# Side-chain changes in a minibinder against Streptomyces SsgA

The target was the sporulation and cell division protein SsgA from Streptomyces.

Target sequence: MVISSEPVSWRLVVPDDRVVLFSGDLCYRSTDPYAVRITFRVDDDTLDWVFARTLLIGGLLEPVGAGDVEISPSRHNGVDTVQITLKAHHVYAVLEAPARMIAAFLKRTCRAVPLGTEHRHLDLDQLACRLVQDLG

Starting binder sequence: MSREEVKKRFEELYERIIEALEKGASKEEILEALREYFSYAEQEGEEGDEYIGELISKLMELRLQSQNGKYSKEEFLKILAEKIEEVIKNL

Structure prediction before any mutation:
Amino acid sequence: MVISSEPVSWRLVVPDDRVVLFSGDLCYRSTDPYAVRITFRVDDDTLDWVFARTLLIGGLLEPVGAGDVEISPSRHNGVDTVQITLKAHHVYAVLEAPARMIAAFLKRTCRAVPLGTEHRHLDLDQLACRLVQDLG
Amino acid sequence: MSREEVKKRFEELYERIIEALEKGASKEEILEALREYFSYAEQEGEEGDEYIGELISKLMELRLQSQNGKYSKEEFLKILAEKIEEVIKNL
């Protein structure tokens, strides 16, 4: 089962207070039940980020972090948002999206694969494929 | 087996997975290493389920920290910021 969000307008927060928007999708696959993928469209390229579903769920409620990723609830122009900070060495980016869209997506994933049941949906062949794709 | 021996066995099986990933092994080699870990975990019942959860958490950290493709994470972030900024400037 594949669950995709509606196209999400992500706001890239930059140090000089400029507003930069780009389109991205959240994707969840029940055969890779622990992972969420964000696919960004930049020019004619697509770029992917993979992170734990539980990290994104936790970040809706309170600031959380794991290695190169920090996720926290935030607020922008009176609207509840989620901020994702991505780090690599001395470079970072802060991405922000409406919290209700993120929560709606996660709710759909939890209806398909409830938390704590992920192991029942895990496909080792698909896990090996994803490890080669993401790390290889 | 004692709890310490079980823990050591899981550590050995984990290291086989990591070594295969580090040397760029084929999908089939990665799958075989995963199957050995999961097969042993199945033998250990509820304790084995905890080790499966630990493996998945560690693998997710590795997947998040790596973005294989034409750009490193740092290059990716720099290019993303520059390209989007250029689009905004052309309004």

All structures and binding outcomes described here were computed, and none was measured in an assay.

## Helices 2 and 3 and the target's C-terminal helix

In round 1, L59I left predicted binding essentially where it was. Leucine and isoleucine at this site in binder helix 3 both rested against target L131, suggesting that either branching pattern suited it. The starting sequence remained the working design.

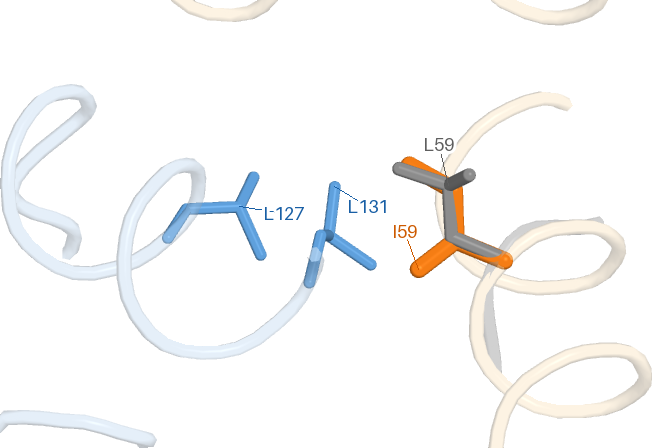
L59I beside target L127 and L131, with the old side chain in gray, the new one in orange and target residues in blue. Each close-up shows one of several predicted models, with close polar atoms joined by dashes; the text follows the consensus of the predictions, so the two can differ.

Round 2 introduced R63K, which was predicted to bind more loosely and was not kept. In binder helix 3, R63 had formed salt bridges with target D32 and D134 and lain against L131. Lysine retained only a packing contact with D134, perhaps because it lacked the reach and the broad charged group of arginine.

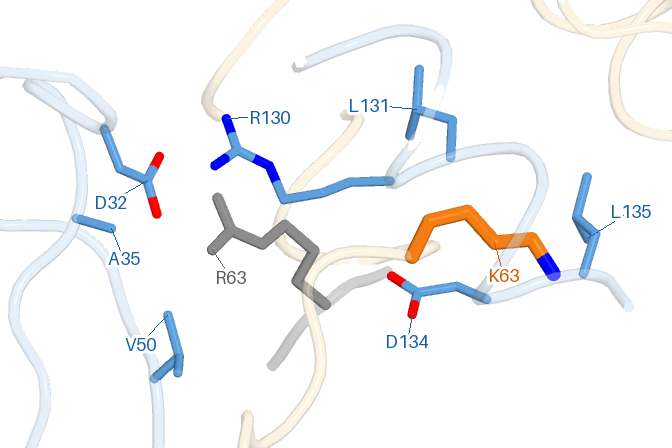
R63K among target D32, R130, L131 and D134.

Swapped into the working design in round 3, I30V+L31Q+L34M impaired modelled binding and was dropped. In binder helix 2, V30 added target V132 to its contact with A128, and M34 added target L124. Q31 hydrogen-bonded to target D125 but gave up the leucine's contact with L124. Binder F38 also lost target L122. Poorer nonpolar packing may have outweighed the gains, although no single change could be blamed.

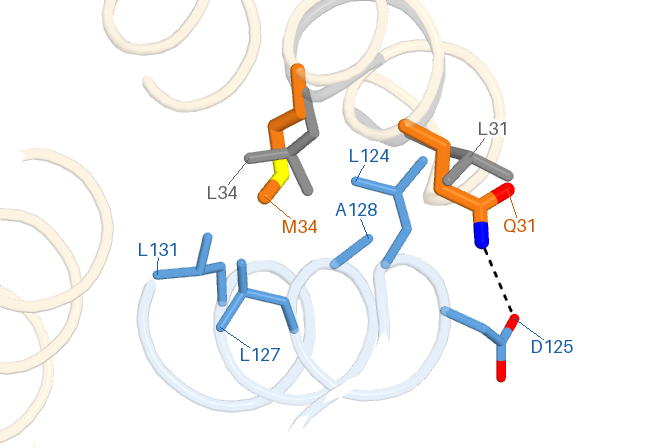
L34M and L31Q near target L124, D125, L127 and A128, with the old binder superimposed on the new pose.

In round 4, the N68G variant's computed grip was about the same as before, and the change was not adopted. Binder loop residue N68 had leaned on target D134, whereas glycine only grazed Q133 and D134. The asparagine's contact apparently contributed little.

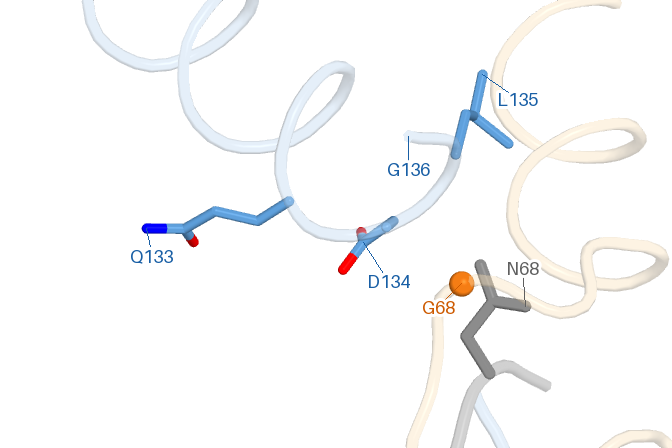
N68G beside target Q133, D134 and L135.

## Helices 2 to 4, the target's strands and the D32 loop

When E50I+I56R+L80F was applied in round 5, predicted binding strengthened. In binder helix 3, E50 had lacked a stable partner, whereas I50 lay against target A52 and L55. I56 had touched target Y34, while R56 formed a salt bridge with D32 and contacted A35 and L127, despite approaching the positive R130. In binder helix 4, L80 had met only target F22, but the larger F80 also reached F40, V42, A93 and L95.

Added nonpolar burial and the new charge pair were both plausible sources of the gain, though their shares could not be separated. This variant became the working design.

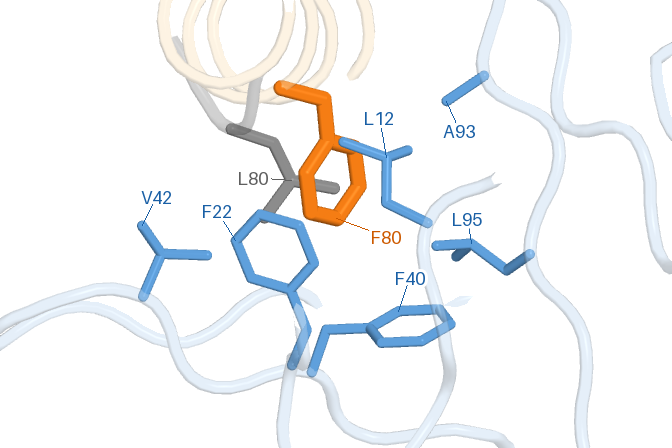
L80F among target L12, F22, F40, V42, A93 and L95.

For R35Y in round 6, the expected strength of binding fell, so arginine stayed. Both side chains, in binder helix 2, only brushed target L124. Binder I30 lost its contact with target V132, but the contacts offered no clear explanation.

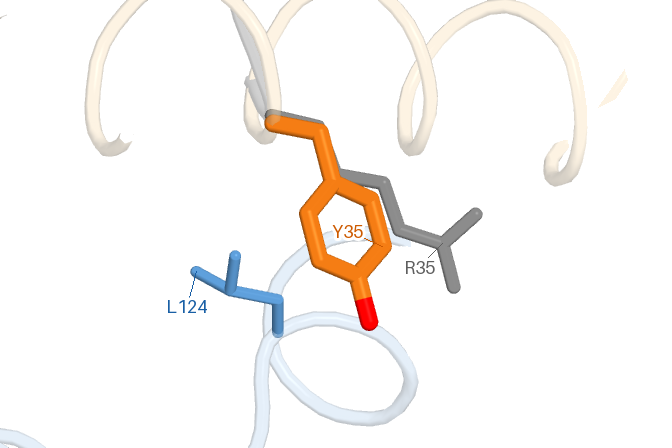
R35Y beside target L124.

In round 7, D49L+I52V+K73R pushed predicted binding sharply downward and was discarded. In binder helix 3, L49 retained contact with target Y34 and T54, and V52 with Y34. In helix 4, R73 still lay on target W49 but lacked the salt bridge that K73 had made with target D68. Binder S57 and M60 also lost their packing against target V50 and D48, respectively. The missing charge pair may have mattered, but its effect was not isolated.

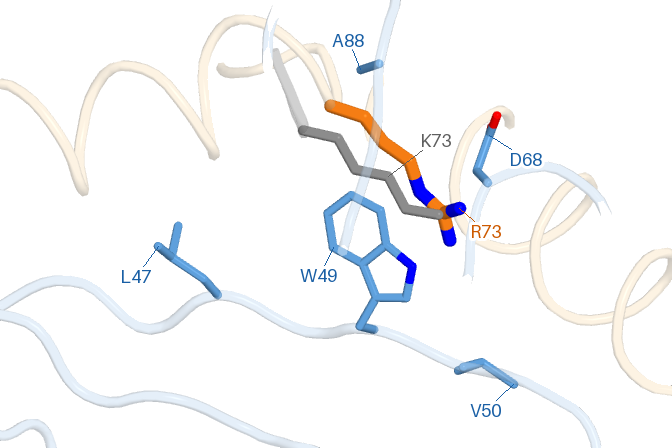
K73R near target W49, D68 and A88.

Round 8 tested A25L+R56Y+K73L, which was predicted to bind much more loosely. Binder loop residue A25 had skimmed target V132, and L25 found no lasting partner. Y56 replaced the arginine's salt bridge to target D32 with a hydrogen bond and lay against Y34, L122 and L127. L73 touched target W49, D68 and A88 but could not balance the aspartate's charge. The binder also shifted on the target. The lost salt bridges were a plausible cause, and the working design stood.

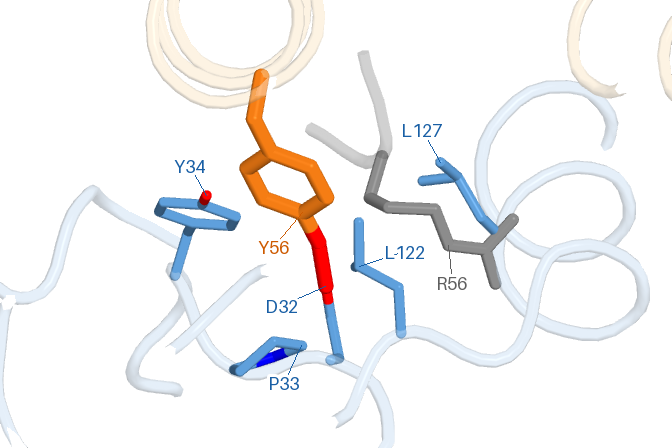
R56Y near target D32, Y34, L122 and L127, with the old binder superimposed on the new pose.

Introduced alone in round 9, I50T severely impaired modelled binding and was rejected. The variant could not be placed reliably on the target, so its contacts were unknown. The smaller, more polar threonine may have covered target A52 and L55 less well than binder I50 had. However, the starting design had adopted a pose with glutamate here, so any need for isoleucine probably depended on the rest of the sequence.

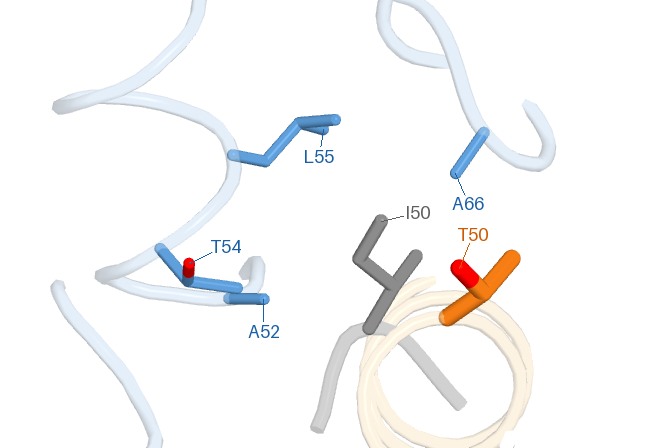
I50T near target A52, T54, L55 and A66, with the variant superimposed on the earlier design's pose.

In round 10, the N90R variant's predicted hold was neither clearly tighter nor looser, and asparagine was retained. Near the end of binder helix 4, N90 had made only glancing contact with target R18, and arginine made no persistent contact, consistent with a peripheral site.

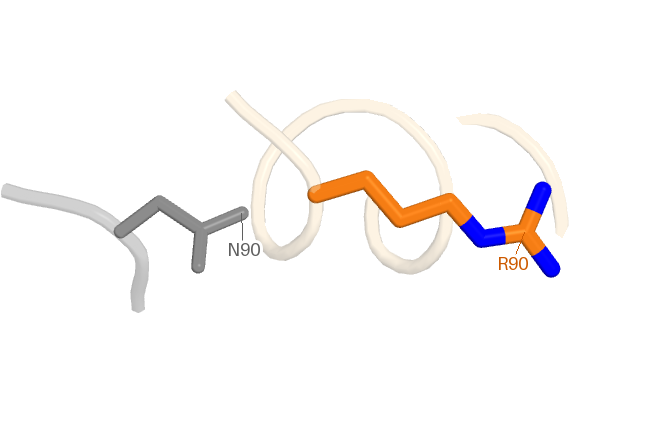
N90R, with the old binder superimposed on the new pose and no target residue close enough to be drawn.

When D49S+R56M+V87I was applied in round 11, computed binding weakened, and the set was not kept. Binder S49 lost the aspartate's contacts with target Y34 and T54. M56 met target Y34, L122 and L127 but could not form the salt bridge to D32. In binder helix 4, V87 had packed against target R18 and V20, with a backbone hydrogen bond to R18, whereas I87 hardly reached either. As in round 8, removing R56 coincided with a shifted pose and a poorer prediction, although other changes accompanied it both times.

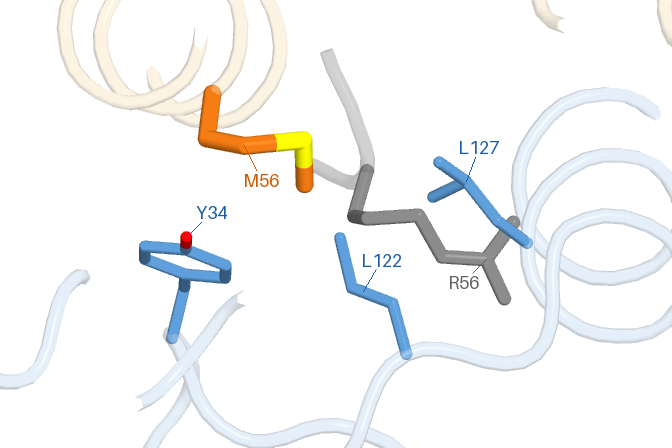
R56M near target Y34, L122 and L127, with the old binder superimposed on the new pose.

## The nonpolar face of helix 2 and the interface rim

For L34A+E61N+I79T in round 12, predicted binding strength dropped steeply, and no dependable pose emerged. Binder L34 had rested on target L127, A128 and L131, and binder I79 on target V42. Binder E61 had sat near the like-charged target D68. Trimming the nonpolar side chains probably cost more than any relief of repulsion returned, and the set was discarded.

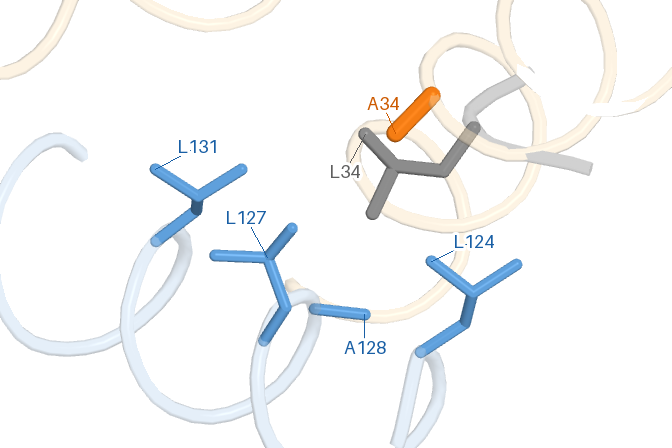
L34A near target L124, L127, A128 and L131, with the variant superimposed on the earlier design's pose.

In round 13, I30F drove modelled binding far downward and was rejected. Binder I30 had fitted against target A128 and V132, whereas the variant had no trustworthy placement. A phenyl ring may have been too bulky for the space between binder helix 2 and the target's helix.

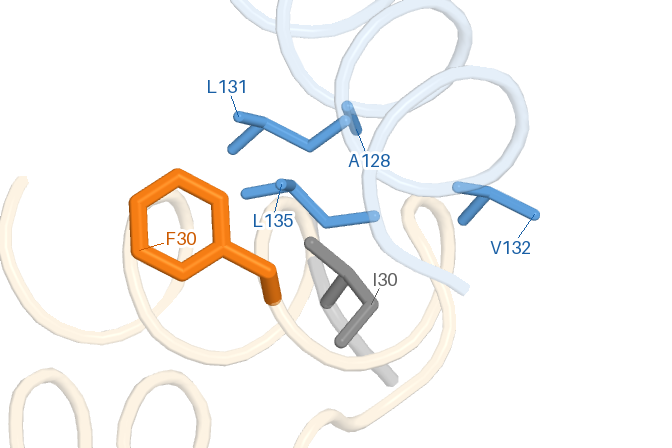
I30F near target A128, L131 and V132, with the variant superimposed on the earlier design's pose.

Round 14 examined E54W, whose predicted binding was about indistinguishable from that of the working design. In binder helix 3, E54 had touched target A66 while lying near the negative D68. Tryptophan made no steady contact, so lost packing and reduced repulsion may have offset each other. Glutamate stayed.

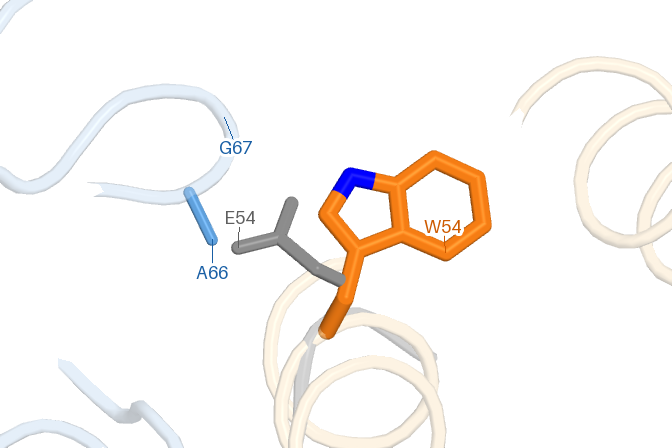
E54W beside target A66 and G67.

Placed in the working design in round 15, F38A greatly impaired computed binding and was not retained. The ring of F38, in binder helix 2, had spanned target Y34, L122 and L124. The alanine variant yielded no reliable complex, presumably because a methyl group could not cover this nonpolar patch.

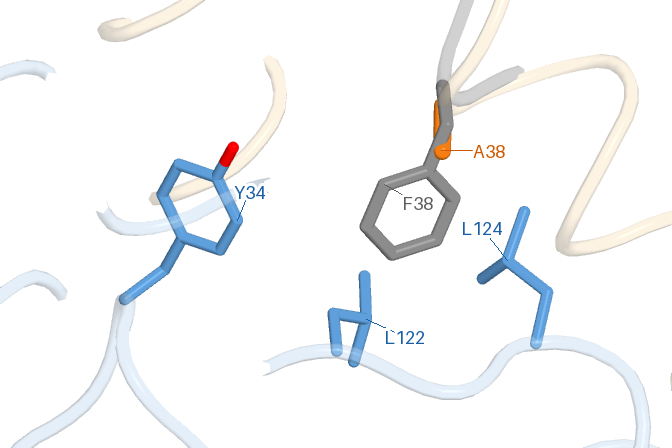
F38A near target Y34, L122 and L124, with the variant superimposed on the earlier design's pose.

In round 16, the K78I variant's expected grip was much as before, and lysine remained. Both residues, in binder helix 4, made only marginal contact with target V91, so the added nonpolar character apparently had little to act on.

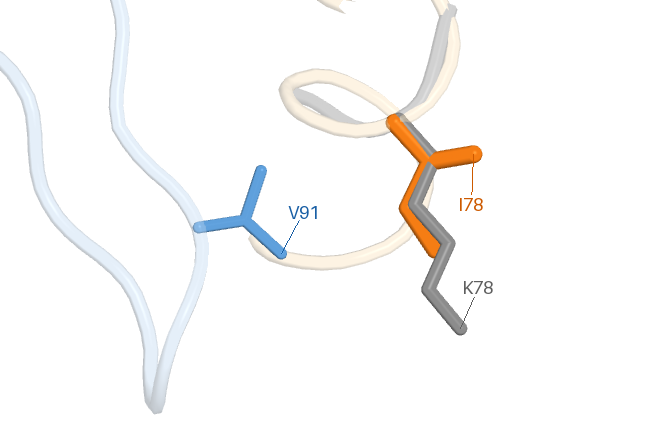
K78I beside target V91.

When E85A was applied in round 17, predicted binding strengthened, and the change entered the working design. Neither glutamate nor alanine at this site in binder helix 4 held a steady target contact, and binder F80 lost target F40, so the contacts did not explain the gain. Alanine's preference for helices was one untested possibility.

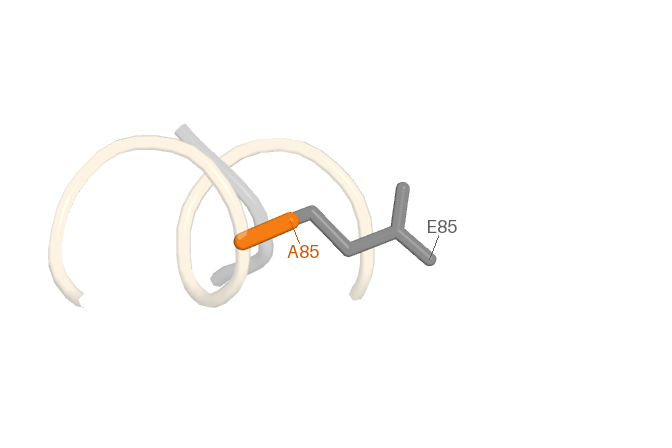
E85A, with no target residue close enough to be drawn.

For F38Y in round 18, the modelled strength of binding grew, and the change was kept. Tyrosine preserved the ring's contacts with target Y34, L122 and L124. Elsewhere, binder E46 gained contact with target T54, while binder L21 lost target L135. Together with F38A, this suggested that the site suited a large aromatic side chain, although no contact identified a role for the hydroxyl.

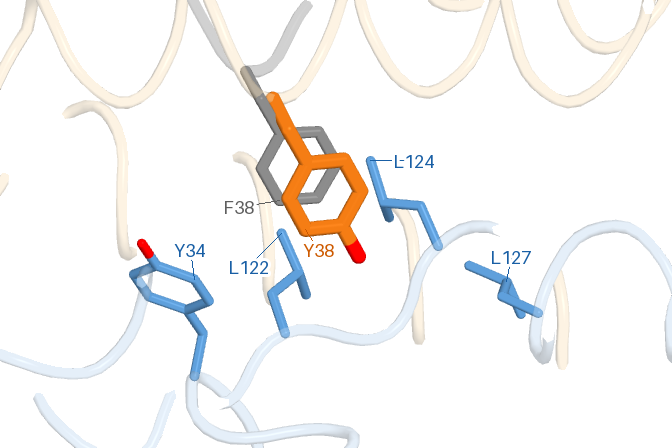
F38Y among target Y34, L122, L124 and L127.

## The interface as a whole

The best design carried F38Y+E50I+I56R+L80F+E85A. It was predicted to bind far better than the starting design, and its interface was modelled with confidence.

Final binder sequence: MSREEVKKRFEELYERIIEALEKGASKEEILEALREYYSYAEQEGEEGDIYIGELRSKLMELRLQSQNGKYSKEEFLKIFAEKIAEVIKNL

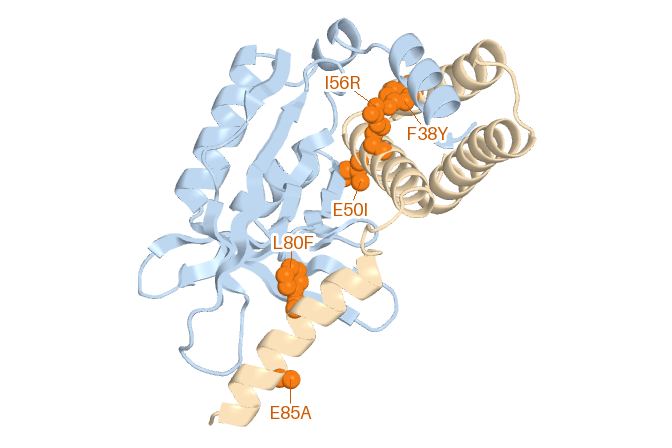
The final complex, with the target in pale blue, the binder in pale orange and side chains that differ from the start as orange spheres.

The predictions favored a closely fitted nonpolar face on binder helix 2, with isoleucine at 30 against target A128, leucine at 34 against target L127, A128 and L131, and an aromatic ring at 38, preferably tyrosine, against target Y34, L122 and L124. They also favored isoleucine at binder position 50, which ended beside target T54. Phenylalanine at 80, introduced only in combination, covered target L12, F22, A93 and L95. Alanine was preferred to glutamate at 85 for no evident interfacial reason.

Around these patches, the predictions favored positive side chains able to reach the target's aspartates: binder R56 with target D32, R63 with D134, and K73 with D68. Only R63 was tested alone, and there lysine did not substitute for arginine. Changes at binder positions 54, 59, 68, 78 and 90 made little difference. The predictions argued against alanine at 38, threonine at 50, phenylalanine at 30, tyrosine at 35, and combinations that trimmed nonpolar contacts or gave up these salt bridges.